Designing a minibinder against the endonuclease YncB

How can a small protein grip a surface where oily side chains are interspersed with polar ones? Covering the oily groups is favorable, but each polar group taken out of water needs a new hydrogen-bonding partner. That was the problem posed by a largely helical site on YncB, a thermonuclease-family endonuclease from Bacteroidia.

Target sequence: MKWLSIILMAFLLNAESFDAKVIRVADGDTITVQDSKNKQIRVRLEGIDCPEIGQPFGNAARQYTASYCMGKTVKIEKVGEDQYGRTLAIVWAGDVNVNKALLKAGLAWHYRGNRDQSLANLEREARNTRKGLWRDNEPVAPWDWRRKNR

Starting binder, 71 residues: MTPEELGRYFIRQGGVPNFLDGRGIPKEEVAKMSEDELYEEAKKAKEFLPHFSDEELREIARAALEEARKQ

Folding the sequences together gives this model.
């Protein structure tokens, strides 16, 4: 049984995590990084959905992410890829989990297809304390905004 | 980015953010403000920027103002 535990542990430790310089912040949940080989990688912050550019709080979310990330080396903890070829990741600016920081600030929604209860709890707390976008009595989710404004 | 670089970055993105209302202050309006006015606006949203000191917030505001007036 020890070798099965070691194999499972090794599989989990092989999850890709790498450092890269942030060269562009497209919106609050989407950045472009450049790795040590100068490859540009589009990164989507896993588990959250920020307001769209043009939506209320969209530019605020973009600028918030930029205040932690832009021009800095961050840790990209890869969790997958989406259908558009973006790396799905948890982004760390130093010790700060930027995905969680956006939720705590009320600048992102917990993506409803994500089942991480810690993210759901952060969104709920931001909503209950009326952080950021939760000051609006009728906030529109980014997925509803995209549907109405395409 | 340093506080100064961040202030310039915000203006190049169109204006200084306001995390309380989500709209921000467009660069054209920033250019008409005093440094003290802009700093006081930044302090209202300090709970969203806890990683900056009051001095750093003033540096951000000063740099944003200078950049906005160049535009």
């Amino acid at each position: 049984m020890k070798w099965l535990s070691i194999i499972l542990m090794a599989f989990l430790l092989n999850a890709e995590s790498f450092d890269a310089k942030v060269i562009r912040v497209a919106d609050g949940d989407t950045i472009t990084v450049q790795d040590s080989k100068n490859k540009q990688i589009r990164v989507r912050l896993e588990g959250i959905d920020c307001p769209e550019i043009g939506q209320p709080f969209g530019n605020a979310a973009r600028q918030y992410t930029a205040s932690y990330c832009m021009g800095k080396t961050v840790k990209i903890e890869k969790v997958g890829e989406d259908q558009y070829g973006r790396t799905l990741a948890i982004v760390w600016a130093g010790d700060v989990n930027v995905n969680k920081a956006l939720l705590k600030a009320g600048l992102a929604w917990h993506y409803r297809g994500n089942r991480d209860q810690s993210l759901a709890n952060l969104e709920r707390e931001a909503r209950n304390t009326r952080k950021g976008l939760w000051r609006d009595n009728e906030p529109v989710a980014p997925w509803d905004w995209r549907r109405k404004n395409r | 980015m340093t506080p100064e670089e961040l202030g310039r970055y915000f203006i190049r993105q169109g204006g200084v953010p306001n995390f309380l209302d989500g709209r921000g202050i467009p660069k054209e309006e920033v250019a008409k403000m005093s440094e003290d006015e802009l700093y006081e606006e930044a302090k209202k949203a300090k709970e969203f920027l806890p990683h900056f000191s009051d001095e750093e917030l003033r540096e951000i505001a000063r740099a944003a103002l200078e950049e906005a007036r160049k535009q």

All structures here were computer models, and binding effects were predicted from them rather than measured. Each round altered the current lead, the best design up to that point.

Round one combined Phe10Tyr, at a first-helix residue resting on target Gln63, with Asp21Tyr, at a loop residue grazing target Phe57. Predicted binding was weaker. The variant could not be reliably placed on the target, and neither replacement could be singled out.

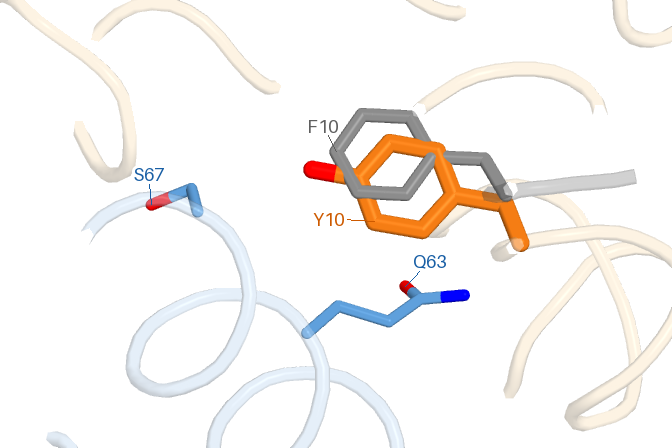
Phe10Tyr, with the old side chain gray, the new one orange, and target Gln63 and Ser67 blue. Throughout, dashed lines are the polar contacts of just the one model drawn; the text follows the consensus of the predictions, so the two can differ.

Round two made Gly15Ile and Gly22Arg, one in each binder strand. The glycines' backbones had hydrogen-bonded to target Gln63 and the backbone of target Phe57, respectively. This design was predicted to bind worse, and no dependable arrangement emerged. Glycine fits spaces and backbone angles that other residues cannot, so either new side chain may have intruded.

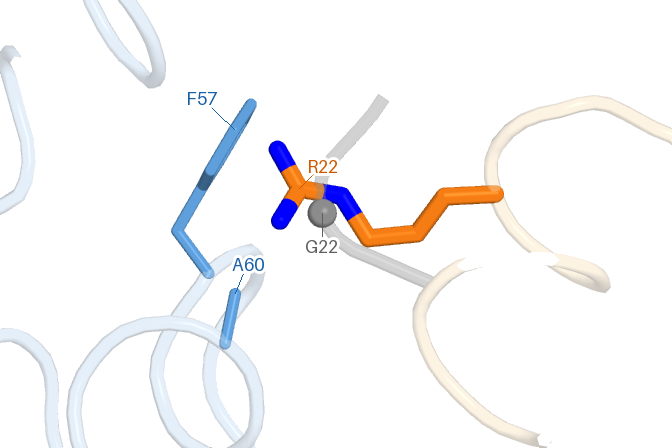
Gly22Arg laid onto the earlier pose, beside target Phe57 and Ala60.

Round three tried Gly22Ala alone, at the same backbone pairing with target Phe57. Predicted affinity fell. The binder's placement was again uncertain, suggesting that even a methyl group was too much here.

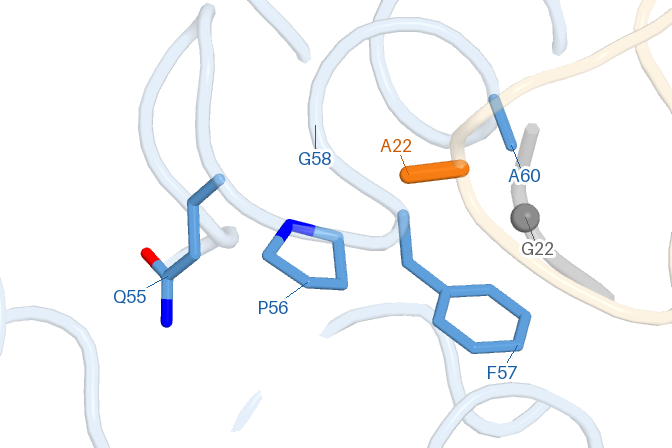
Gly22Ala laid onto the earlier pose, near target Pro56, Phe57 and Gly58.

In round four, Tyr9Glu replaced a first-helix ring lying against target Ala66 and Met70. Predicted binding was reduced. No trustworthy complex was obtained, but a charged carboxylate was probably a poor partner for these nonpolar residues.

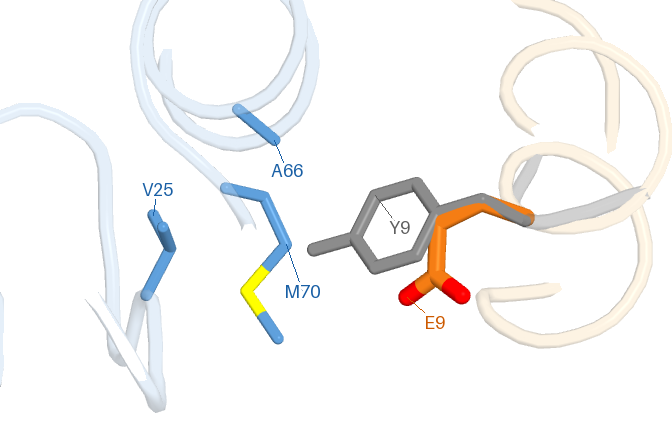
Tyr9Glu laid onto the earlier pose, with target Val25, Ala66 and Met70.

Round five, Phe19Met, changed a loop residue nestled against target Ala60, Tyr64 and Leu107. Predicted binding was essentially unchanged. Methionine only brushed target Arg135, but the binder shifted and formed backbone hydrogen bonds with target Phe57, Ala60 and Arg62, perhaps offsetting the lost packing.

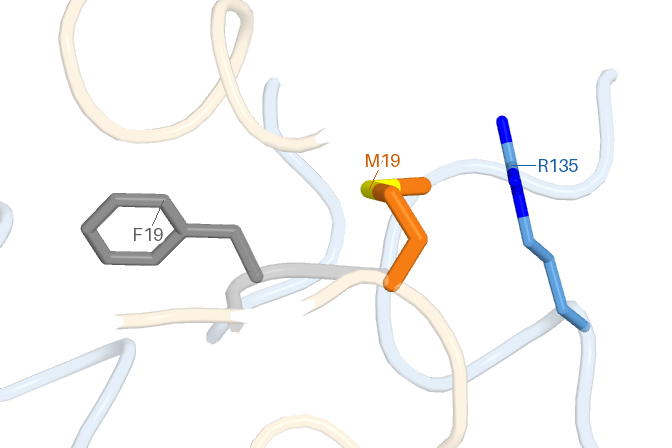
Phe19Met near target Arg135, with the old binder laid onto the new pose.

Round six put a charge at that same hydrophobic contact with Phe19Asp. Predicted affinity again stayed about level. The binder shifted, the aspartate backbone bonded to target Arg135, and binder Phe48 moved from target Ala105 to Leu107, possibly compensating for the missing ring. The starting design remained the current lead.

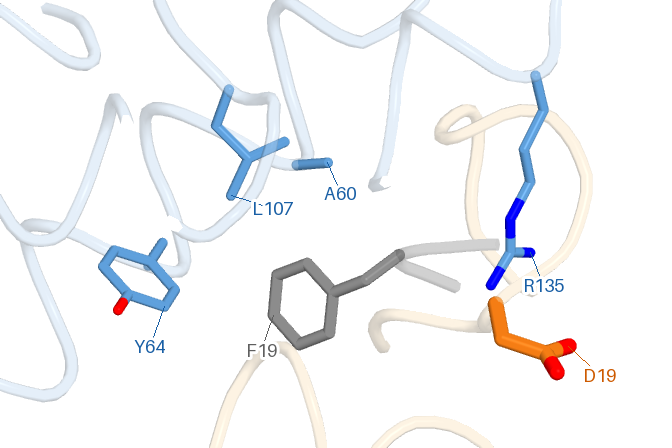
Phe19Asp with target Ala60, Tyr64, Leu107 and Arg135.

Round seven introduced Gly24Asn at a second-strand position with no lasting target contact. The modelled interface improved, and this became the current lead. The asparagine hydrogen-bonded to target Asn59, which apparently outweighed losing the bond from binder Gly15 to target Gln63. Amides make natural partners because each can both donate and accept hydrogen bonds.

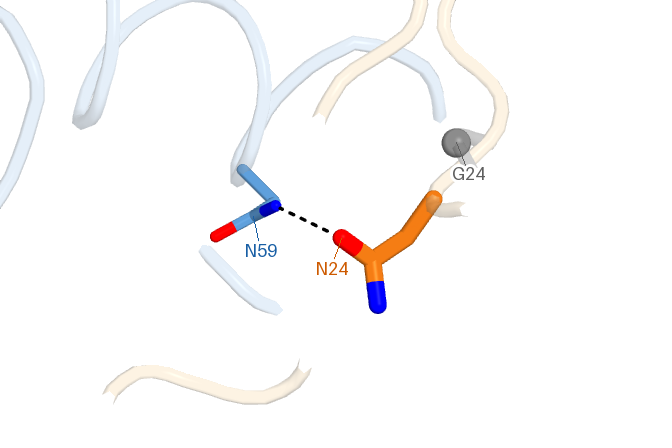
Gly24Asn beside target Asn59.

In round eight, His51Asn replaced a loop residue that hydrogen-bonded to target Ser67 and leaned on both it and Tyr68. Predicted binding was weaker. Asparagine kept no consistent contact, probably lacking the ring's reach and surface.

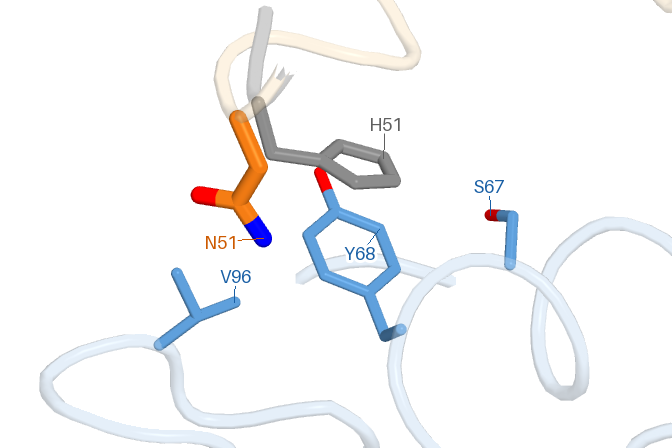
His51Asn with target Ser67, Tyr68 and Val96.

Round nine, Pro17Gly, removed a first-strand ring that sat against target Ala60 and Gln63. Predicted affinity rose, and the replacement joined Asn24 in the current lead. The glycine backbone hydrogen-bonded to target Gln63, binder Tyr9 bonded to the backbone of target Val25, and binder Phe19 reached target Leu107. Some contacts disappeared, including the bond gained in round seven. Glycine has the backbone NH and flexibility that proline lacks, which may have let the strand settle more comfortably.

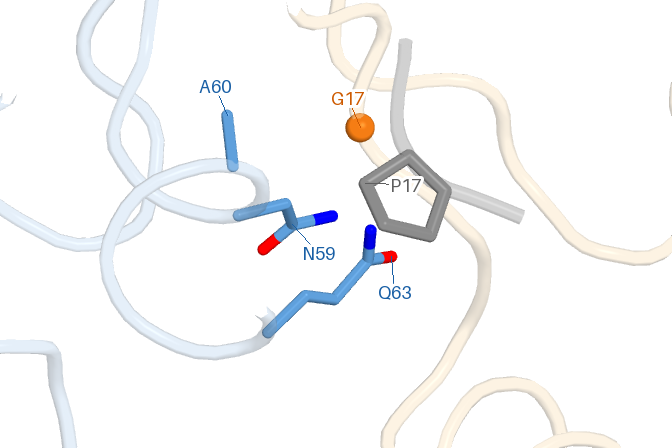
Pro17Gly with target Asn59, Ala60 and Gln63.

Round ten tested Gln13Phe in the first helix, where glutamine lay against target Arg62 and hydrogen-bonded to both it and the backbone of target Val25. The modelled interface deteriorated. Phenylalanine kept the packing and a backbone bond to Arg62, so the likely cost was losing the amide's hydrogen bonds.

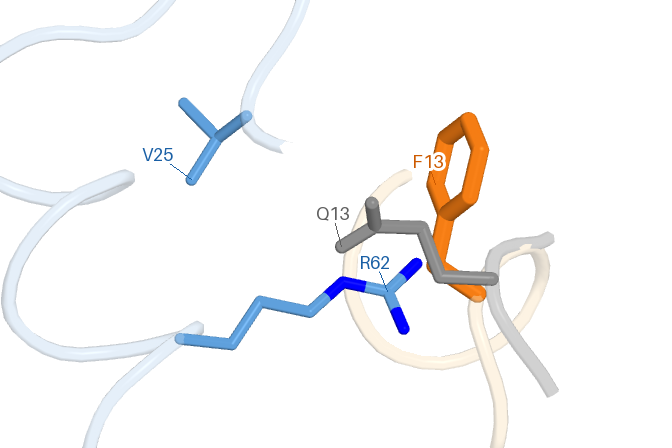
Gln13Phe with target Val25 and Arg62.

Round eleven paired Gln13Leu, at that same glutamine, with Asn18Leu, at a strand residue skimming target Phe57 and Ala60. The pair was predicted to bind worse. Binder Leu13 lacked the amide bonds, and although Leu18 settled onto target Ala60, Gln63 and Tyr64, its neighbor Phe19 lost its packing. The two may have competed for one patch, though the replacements' effects could not be separated.

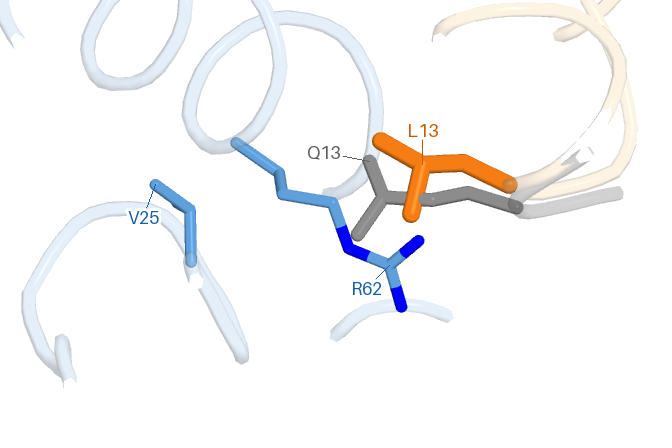
Gln13Leu with target Val25 and Arg62.

Round twelve, Leu49Tyr, enlarged a loop residue in faint contact with target Tyr64 and Ser67. Predicted binding hardly changed, so leucine stayed. Tyrosine rested against Ser67, but covering a small polar residue presumably offered little.

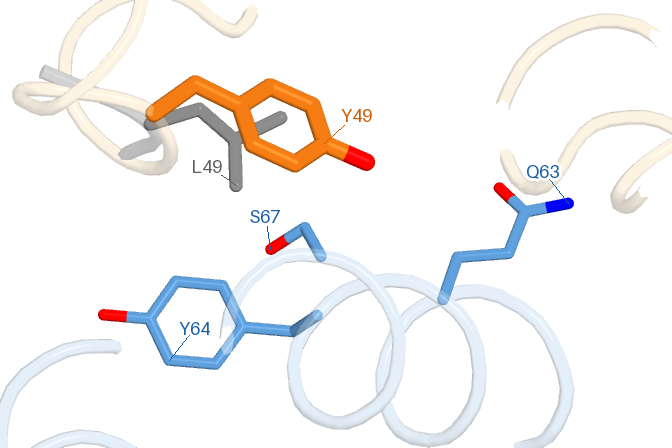
Leu49Tyr with target Gln63, Tyr64 and Ser67.

Round thirteen combined Asp21Thr, at the loop residue grazing target Phe57, with Ala42Tyr, at a third-helix position without a persistent contact. Predicted binding was much stronger, and both entered the current lead. Threonine still only grazed Phe57, whereas tyrosine hydrogen-bonded to target Gln63, and binder Phe48 gained packing against target Leu107. Tyrosine's long reach offered a plausible explanation, but removing the aspartate's charge may also have mattered, and neither was tested alone.

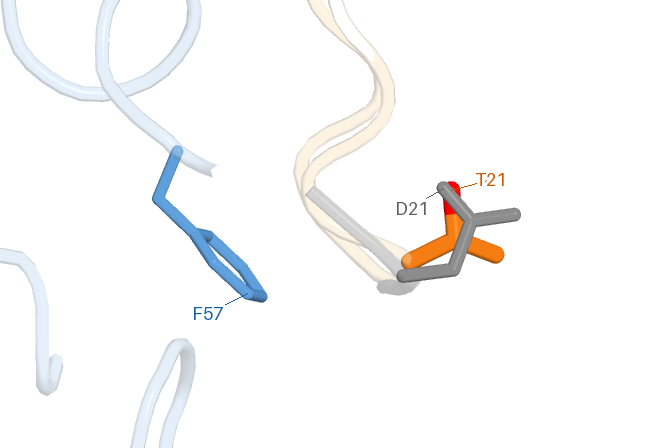
Asp21Thr beside target Phe57.

Round fourteen made Gly22Glu, at the backbone pairing with target Phe57, and Phe48Tyr, at a third-helix ring touching target Tyr64, Ala105 and Leu107. Predicted affinity fell sharply. Glutamate lay against target Pro56 and Phe57 without the backbone bond, close to the like charge of target Asp136. Tyrosine left Leu107 for target Lys131 and the backbone of Gly132. Round three made the glycine's loss a suspect, although either replacement could have contributed.

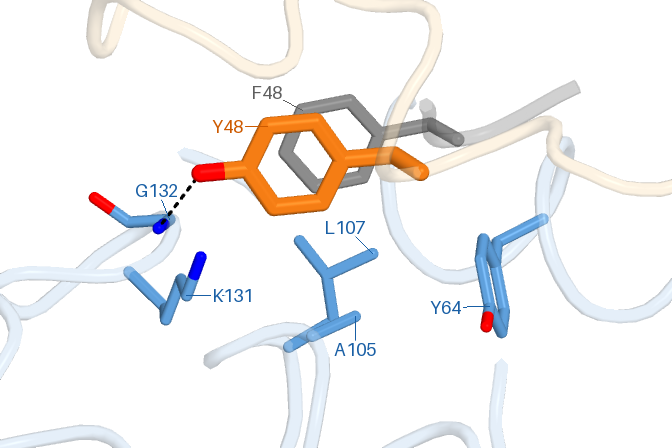
Phe48Tyr with target Tyr64, Ala105, Leu107, Lys131 and Gly132.

Round fifteen, Phe19Thr, revisited the ring that now covered target Ala60, Gln63, Tyr64 and Leu107. Predicted binding was greatly reduced. Of these partners, threonine retained only Leu107. Methionine and aspartate had been tolerated in the starting design, where the binder shifted, so perhaps this later interface was less able to compensate.

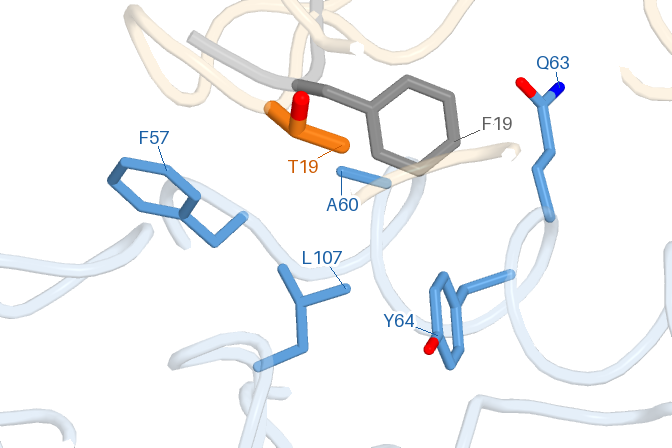
Phe19Thr with target Ala60, Gln63, Tyr64 and Leu107.

Round sixteen combined Tyr9Met and Gly17Met. The tyrosine had touched target Val25, Ala66 and Met70, while the glycine backbone bonded to target Gln63. The variant was predicted to bind far worse. With no reliable placement, contacts could not explain the result or apportion the blame.

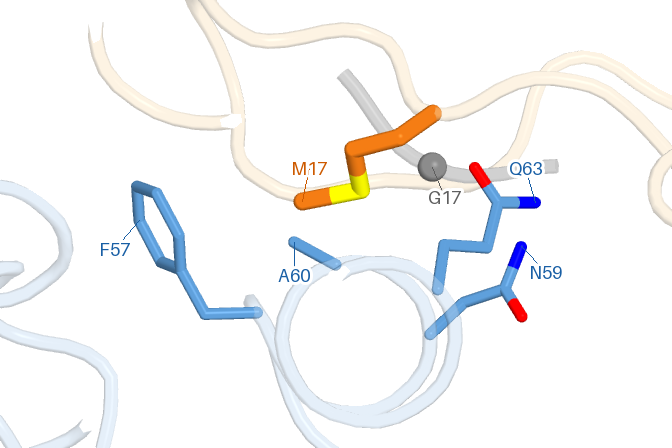
Gly17Met with target Phe57, Asn59, Ala60 and Gln63.

Round seventeen moved a ring along the chain with Phe48Ile and Leu49Phe. The old phenylalanine had covered target Tyr64, Ala105 and Leu107, while the leucine brushed target Ser67. The modelled interface deteriorated. Isoleucine gained a backbone bond to Tyr64 but lost Leu107, and the new ring met Tyr64 and Ser67. These gains may not have repaid the losses, which included binder Tyr9's bond to target Val25.

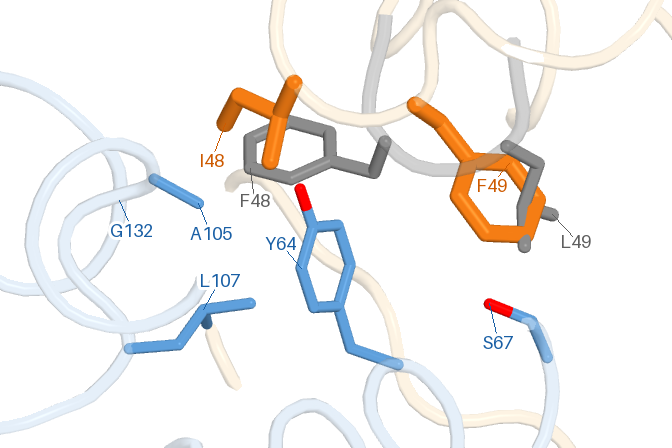
Phe48Ile and Leu49Phe with target Tyr64, Ser67, Ala105 and Leu107.

In round eighteen, Leu20Phe enlarged a loop residue lightly touching target Phe57 and Arg135. Predicted binding was weaker. Phenylalanine lay against Arg135 and bonded to it through the backbone, but binder Val16 and Asn24 lost or rearranged their bonds around target Gln55 and Asn59. The added bulk may have disturbed this polar network.

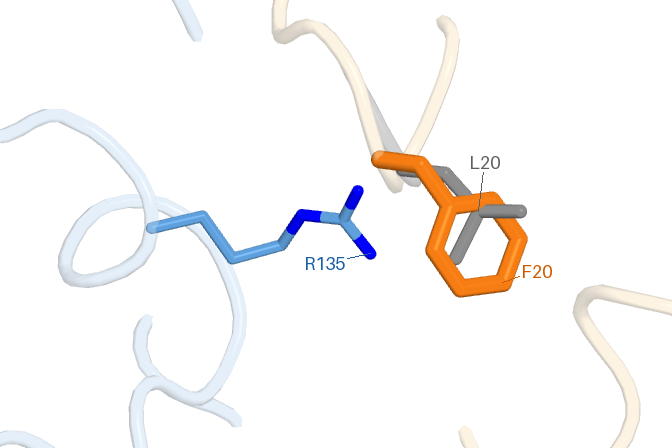
Leu20Phe beside target Arg135.

Round nineteen, Phe52Val, shortened a loop residue resting on target Ser67. Predicted affinity fell steeply. Valine made no lasting contact, and binder Phe48 slipped off target Leu107, suggesting that the ring had also helped position its neighbors.

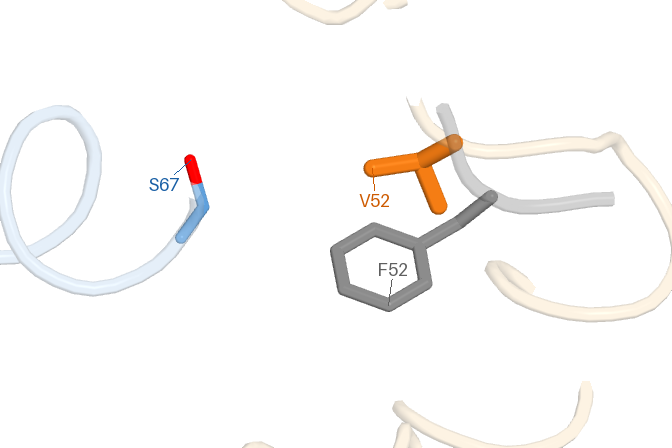
Phe52Val beside target Ser67.

The best design overall came from round thirteen. It carried Pro17Gly, Asp21Thr, Gly24Asn and Ala42Tyr, had a confidently modelled interface, and was predicted to bind far better than the starting design.

Final sequence: MTPEELGRYFIRQGGVGNFLTGRNIPKEEVAKMSEDELYEEYKKAKEFLPHFSDEELREIARAALEEARKQ

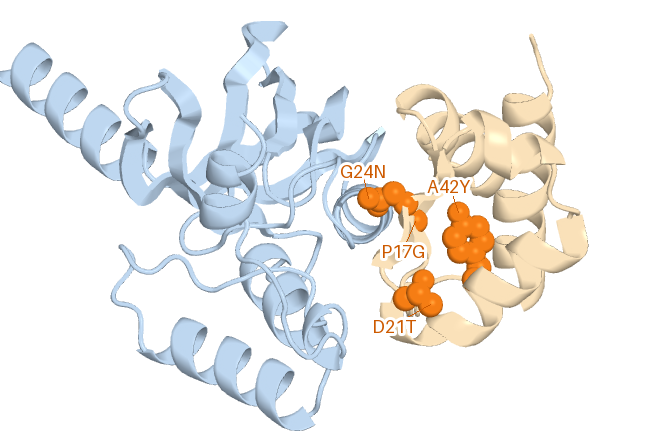
The final complex, with the target pale blue, the binder pale orange, and side chains that differ from the start as orange spheres.

The predictions favored a binder that laid aromatic rings along the target's helices: Tyr9 over target Ala66 and Met70, Phe19 and Phe48 around target Tyr64 and Leu107, and His51 and Phe52 by target Ser67. Polar target groups were best met with hydrogen-bonding side chains, namely Gln13 near target Val25 and Arg62, Asn24 near target Gln55 and Asn59, and Tyr42, introduced together with Thr21, at target Gln63. Where the binder's own backbone made the bonds at positions 17 and 22, glycine was preferred.

The same predictions argued against a side chain at binder position 22, a negative charge at 9, an oily residue at 13, and smaller residues at 51, 52 or, in the refined interface, 19. Extra aromatic bulk at the lightly engaged positions 20 and 49 brought no predicted benefit.